# Substitutions in a minibinder against a WXG100 family protein

Target, a WXG100 family type VII secretion target from Catenulispora: MTTLTSVVIEVLGHPRMLGEVRALAARMIAIDEEINHILARTKGTLARPIWAGCAAESDRGIDLFVAEWERFKACAAEDGWLNRRTNPGEVAVLKEAVAACDRALERLRQEFARMGKTSWVYGDDEP

Starting design, a 64-residue minibinder: QLEGLIPGATVRTVTSDEGVDYAFATKFVEIDGKPYLVIQVFQKDPDADDDTYKPVFEENVPLR

Backbone model:
Amino acid sequence: MTTLTSVVIEVLGHPRMLGEVRALAARMIAIDEEINHILARTKGTLARPIWAGCAAESDRGIDLFVAEWERFKACAAEDGWLNRRTNPGEVAVLKEAVAACDRALERLRQEFARMGKTSWVYGDDEP
Amino acid sequence: QLEGLIPGATVRTVTSDEGVDYAFATKFVEIDGKPYLVIQVFQKDPDADDDTYKPVFEENVPLR
């Protein structure tokens, strides 16, 4: 089963990967980690349409990122792994994937703030 | 076995399609008042007798 984490690791480890694509992969996982953090802390308290809508937008972005990487790997198998580089069309798809997740994250941040949560990095784990 | 792991990180292990074992570590941190996600990637040493993982990537990703 292909996961976002496994895709990000492969992107980061690819010998000819452009720095921009590595940055997108790192950004993608950072967004996903924060989304999951917020969703876990709002389980059962966030309005269901907002929760479902944000989850669906995030899932769409993740699916796009994973699918584009799988397509890249299929082309790399035909052209030779060491010679395969990302192209502008592939970068654009990865950017859209990140943007979809970023939209979901921004919505969740707004809802988190409305619930009176102002410092999720340091205060979220208080007993 | 994870050399240089940031204390308190959440760690996951993943095996790639090629059979390479990785560990993926993340931690939310604050640097100079700004929030980041620290990402550390480790690769299992295939020649080691134990489960030693060597670092292959680290970056602090800004969240804002």
């Amino acid at each position: 089963m292909t996961t976002l984490t496994s895709v990000v690791i492969e992107v980061l480890g690819h010998p000819r990967m452009l720095g921009e694509v590595r940055a997108l992969a790192a950004r993608m996982i950072a967004i996903d980690e924060e989304i999951n953090h917020i969703l876990a802390r709002t389980k059962g308290t966030l309005a269901r349409p907002i929760w479902a809508g944000c989850a669906a937008e995030s899932d769409r972005g993740i699916d796009l990122f994973v699918a584009e990487w799988e397509r890249f790997k299929a082309c790399a198998a035909e052209d030779g792994w060491l010679n395969r580089r990302t192209n502008p069309g592939e970068v654009a798809v990865l950017k859209e994937a990140v943007a979809a997740c970023d939209r979901a994250l921004e919505r969740l941040r707004q809802e988190f703030a409305r619930m009176g949560k102002t410092s999720w990095v340091y205060g979220d784990d208080e007993p | 076995q994870l050399e240089g792991l940031i204390p308190g990180a959440t760690v996951r292990t993943v095996t790639s399609d090629e059979g390479v074992d990785y560990a993926f570590a993340t931690k939310f941190v604050e640097i100079d008042g700004k929030p980041y996600l620290v990402i550390q990637v480790f690769q299992k040493d295939p020649d080691a007798d134990d489960d030693t993982y060597k670092p292959v990537f680290e970056e602090n990703v800004p969240l804002r």

The site is mostly helical. The binder's strands cover a nonpolar patch formed by target V8, I9, L12, A26, I29 and A30, bordered by charged residues such as E10, E33, K73 and R109 and by the W120–Y122 segment. All structures and outcomes are computational, coming from prediction rather than from an assay. Each variant carries one binder substitution and is compared with the running best, initially the starting design.

## 1. F28->Y

Binder F28, on strand 2, touches target E33, E34, H37 and W120. In terms of predicted binding, F28->Y is a step backward from the running best. The variant cannot be placed reliably on the target, perhaps because the added hydroxyl is hard to accommodate.

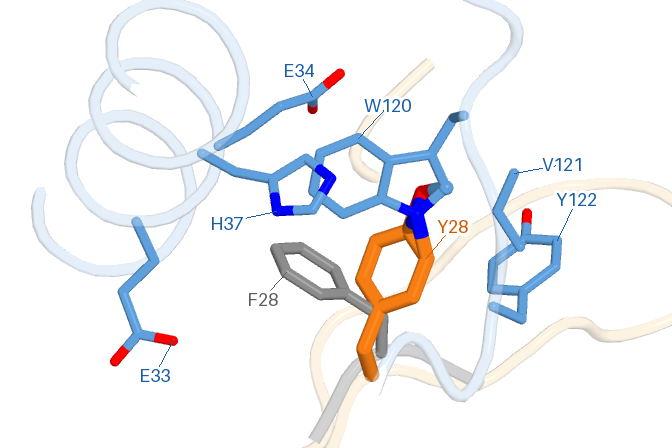
F28->Y near target E33, E34, H37 and W120, with the old side chain gray, the new one orange and target residues blue. In every panel, a dashed line is a polar contact in that particular model; the description keeps to bonds found in a majority of the models.

## 2. D47->K

Binder D47 lies in a loop with no consistent target contact. Taken on its own, D47->K appears binding-neutral in the prediction. Lysine also stays clear of the target, which probably explains why the charge reversal is tolerated.

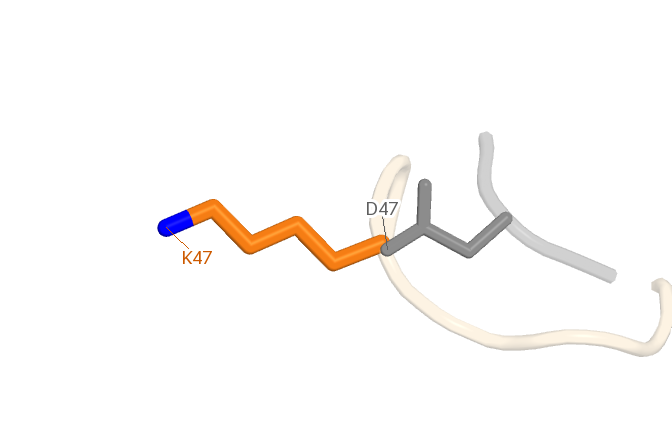
D47->K, with no target residue close enough to draw.

## 3. I39->G

Binder I39, on strand 3, rests against target A26 and I29. Once I39->G is made, the modelled interaction is severely undermined. No reliable complex emerges. Glycine probably leaves a hole in the nonpolar interface and may also loosen the strand.

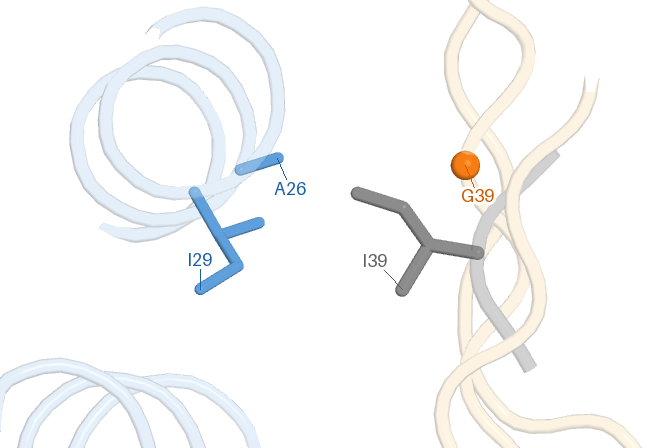
I39->G beside target A26 and I29.

## 4. L63->Y

Binder loop residue L63 touches target W120 and forms a backbone hydrogen bond to target R109. In terms of computed binding, L63->Y falls behind the running best. The binding geometry becomes uncertain, so a poor fit of the larger ring is only a possible cause.

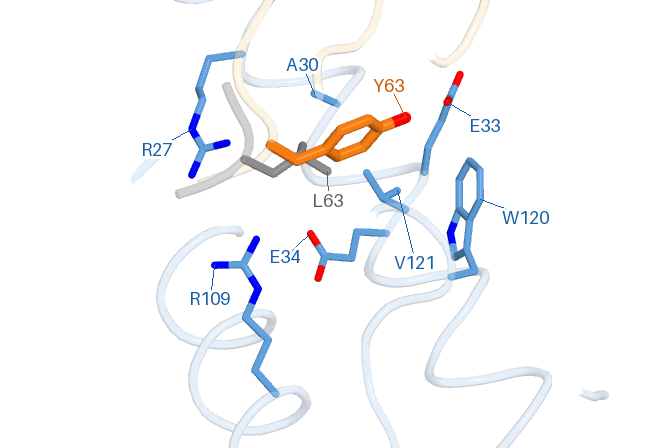
L63->Y with target residues including A30, R109 and W120.

## 5. F28->S

Serine replaces binder F28, whose ring lies against target E33, E34, H37 and W120. By itself, F28->S is predicted to disfavor binding. No dependable arrangement is found. Since tyrosine also fares worse, the position may prefer a wholly nonpolar side chain.

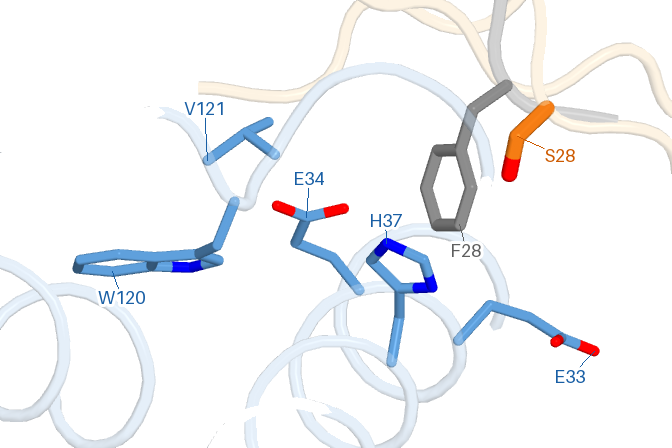
F28->S near target E33, E34, H37 and W120.

## 6. F24->M

Binder F24, on strand 2, contacts target T5, V8, I9 and I29. Once F24->M is made, the predicted interaction is greatly strengthened, and this variant becomes the running best. Methionine retains T5, I9 and I29 and adds no partner, so contacts alone do not explain the gain. Its flexible chain may fit the helical surface better than a rigid ring.

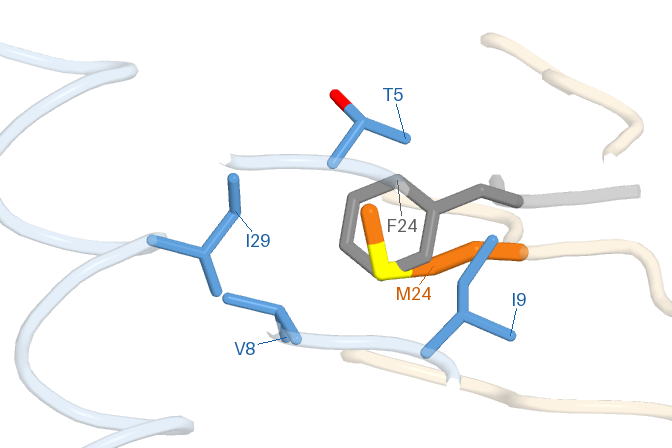
F24->M among target T5, V8, I9 and I29.

## 7. P35->V

Binder P35, on strand 3, leans on target W120. In terms of predicted binding, P35->V is a step backward. Valine touches target Y122 instead, and binder F28 loses target H37. The β-branched side chain may unsettle this edge of the interface.

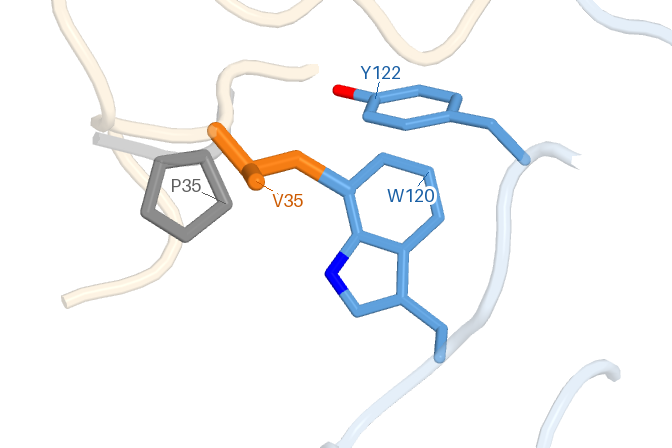
P35->V beside target W120 and Y122.

## 8. E30->W

Binder E30, on strand 2, only grazes target Y122. Taken on its own, E30->W is computed to be binding-neutral. Tryptophan meets Y122 more fully, while binder M24 loses target T5. These changes may offset each other, or both may matter little.

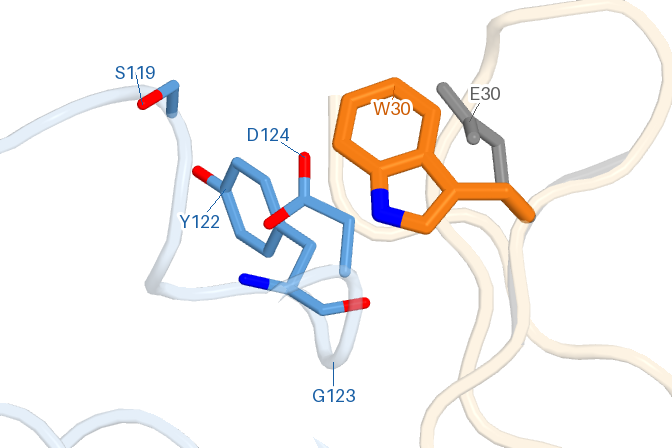
E30->W near target S119, Y122, G123 and D124.

## 9. L63->K

In the running best, binder L63 keeps its backbone hydrogen bond to target R109. Once L63->K is made, the predicted interaction is much weaker. Lysine reaches target V121 and Y122, but the hydrogen bond is gone and its positive charge sits near R109. Repulsion plausibly adds to the cost of replacing leucine already seen with tyrosine.

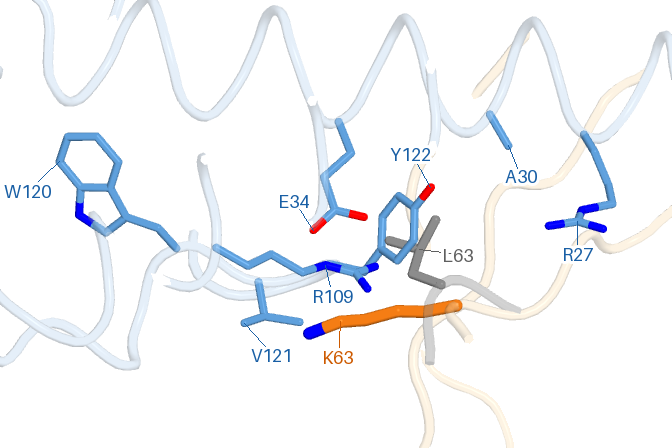
L63->K with target residues including R109, V121 and Y122.

## 10. L37->E

Binder L37, on strand 3, covers target I29, A30 and E33. In terms of modelled binding, L37->E is a setback. Glutamate keeps A30 and E33 but loses I29, while binder T26 gains contact with E33. The likely costs are reduced nonpolar packing and a negative charge beside that target glutamate.

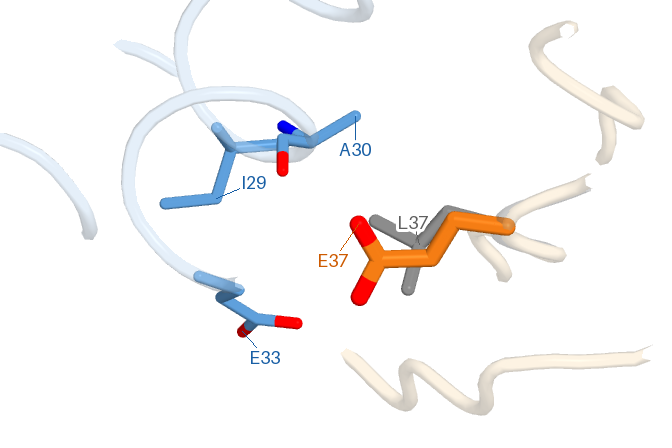
L37->E against target I29, A30 and E33.

## 11. D45->N

Binder D45 is a loop residue without a lasting target contact. In isolation, D45->N appears neutral for predicted binding. Asparagine finds no partner either, suggesting that this charge has little bearing on the interface.

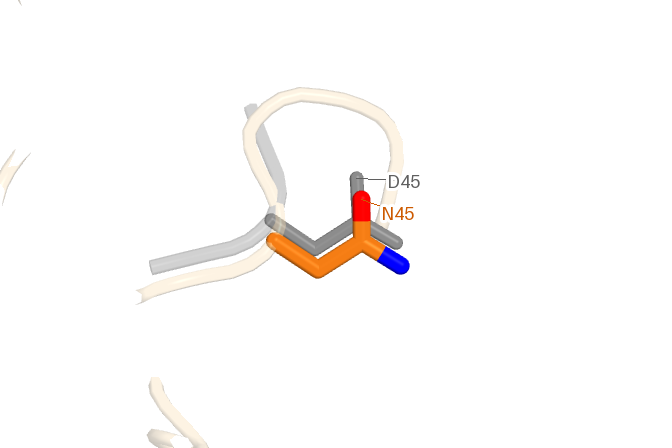
D45->N, with no target residue within drawing range.

## 12. M24->V

Binder M24 touches target T5, I9 and I29. Once M24->V is made, the computed interaction is sharply weakened. Valine keeps T5 and I9 but no longer reaches I29, although binder L63 gains target A30. Together with the phenylalanine result, this suggests that the position needs both reach and flexibility.

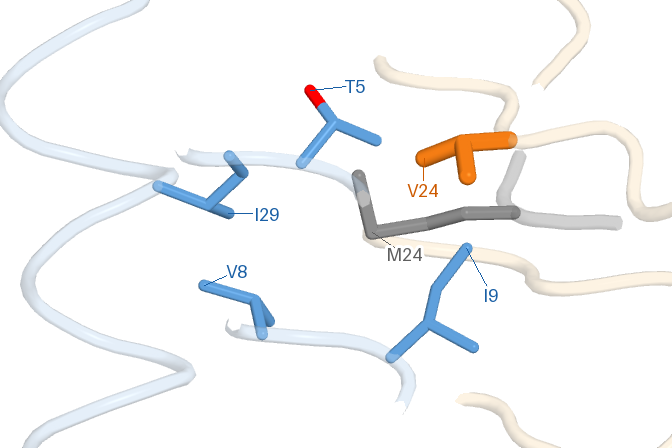
M24->V among target T5, V8, I9 and I29.

## 13. V14->H

Binder V14, on strand 1, sits against target S6 and I9. In terms of predicted binding, V14->H is an improvement over the running best, and it is carried forward with M24. Histidine keeps those contacts and also touches target E10, forming a hydrogen bond to it. Binder M24 gains target V8, and binder D17 no longer lies near the like-charged E10. A better polar match around E10 probably contributes.

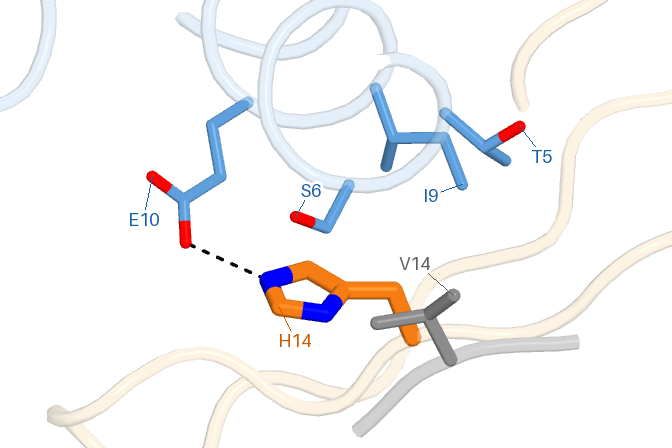
V14->H beside target T5, S6, I9 and E10.

## 14. I39->W

Tryptophan replaces binder I39, which faces target A26 and I29. Taken on its own, I39->W is predicted to disfavor binding strongly. The binder's placement is unreliable. With glycine similarly costly, the space appears suited to a medium-sized nonpolar side chain.

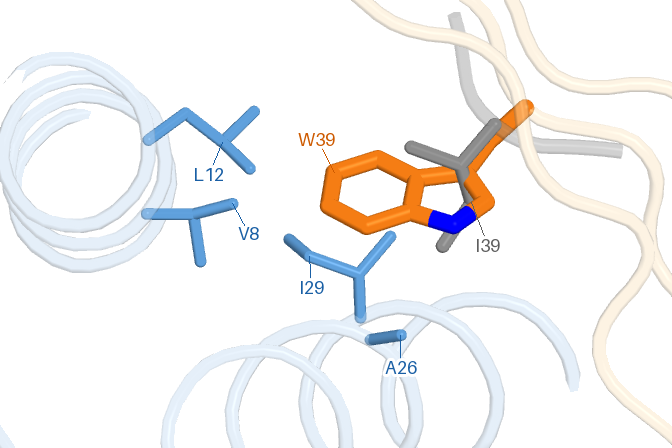
I39->W near target V8, L12, A26 and I29.

## 15. R12->V

Binder R12, on strand 1, touches and hydrogen-bonds to target T5 and forms a salt bridge with target E33. Once R12->V is made, the predicted interaction is about as strong as in the running best. Valine still touches T5 but makes neither polar bond. Binder F28 shifts from target V121 to Y122, and binder P35 loses Y122. Arginine's bonds may bring little net benefit, as is common where water competes for them.

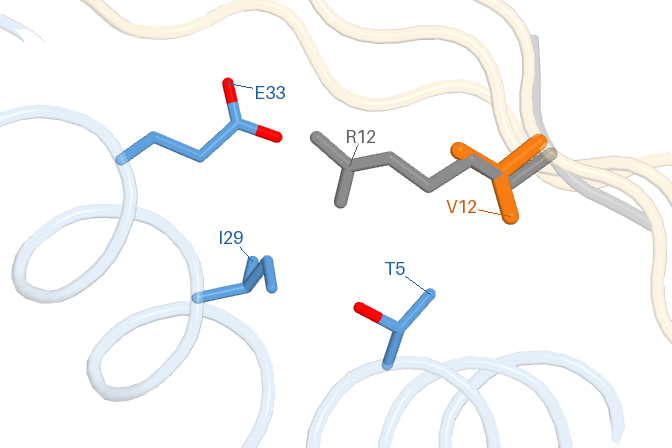
R12->V near target T5, I29 and E33.

## 16. P35->L

In the running best, binder P35 now contacts target Y122. In terms of computed binding, P35->L is neither a gain nor a loss. Leucine meets target V121 instead. Proline thus seems dispensable, and the earlier loss with valine may reflect that residue's shape.

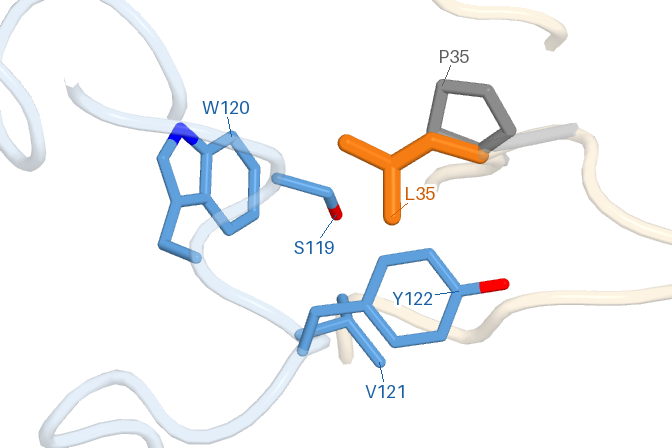
P35->L beside target S119, W120, V121 and Y122.

## 17. V20->I

Binder V20, on strand 2, has no persistent target contact. By itself, V20->I appears binding-neutral in the model. Binder P35 gains target W120, but isoleucine stays off the target, so its extra carbon probably adds little.

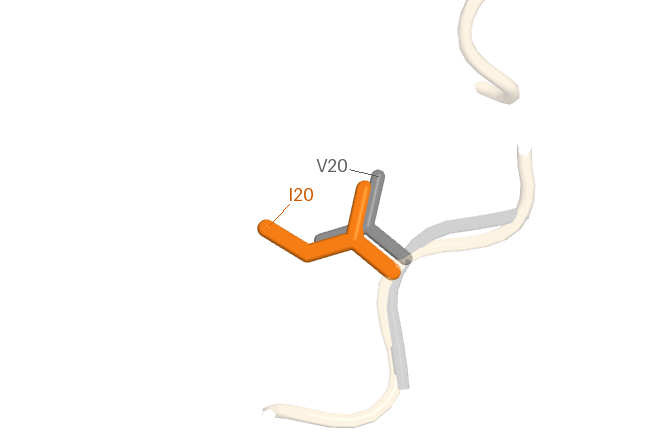
V20->I, with no target residue near enough to show.

## 18. Y22->V

Binder Y22, on strand 2, lies over target I9 and G13. Once Y22->V is made, the modelled interaction is undermined. Valine keeps I9 but loses G13. Elsewhere, binder R64 gains target R109 and binder F28 loses target V121. The ring probably covers the shallow surface at the glycine, which valine cannot reach.

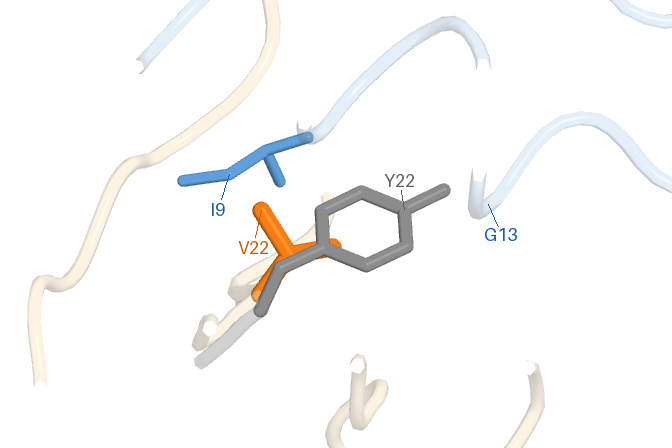
Y22->V against target I9 and G13.

## The overall best design

The best design is variant 13, which carries F24->M and V14->H. Its interface is modelled with confidence, and its predicted binding is far better than that of the starting design.

Final sequence: QLEGLIPGATVRTHTSDEGVDYAMATKFVEIDGKPYLVIQVFQKDPDADDDTYKPVFEENVPLR

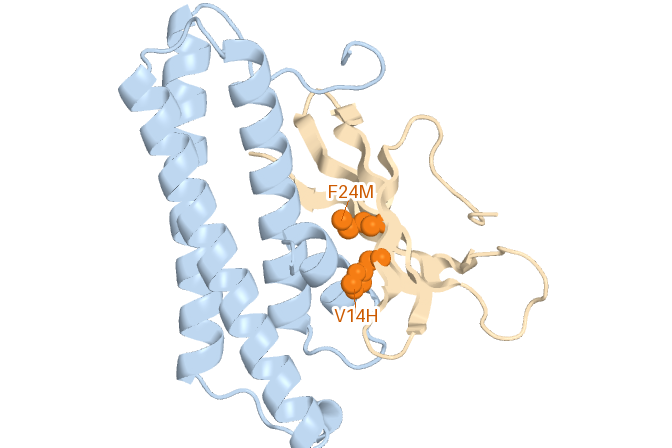
The final complex, with the target pale blue, the binder pale orange and the side chains changed by V14->H and F24->M as orange spheres.

## What this target wants from a binder

The predictions favor a closely fitted nonpolar face over target I9, A26, I29 and A30. Among the residues compared, that means a long, flexible methionine at binder position 24, a medium-sized isoleucine at 39 and leucine at 37. Around this core they favor histidine at 14 to hydrogen-bond with target E10, tyrosine at 22 to reach target G13, phenylalanine at 28, and leucine at 63 with its backbone bond to target R109.

They disfavor a cavity or a bulky ring at binder position 39, valine at 22, 24 or 35, hydroxyl-bearing replacements at 28 or 63, and like charges beside target E33 or R109. The substitutions at binder positions 12, 20, 30, 45 and 47, and leucine at 35, leave predicted binding about the same, suggesting some freedom there.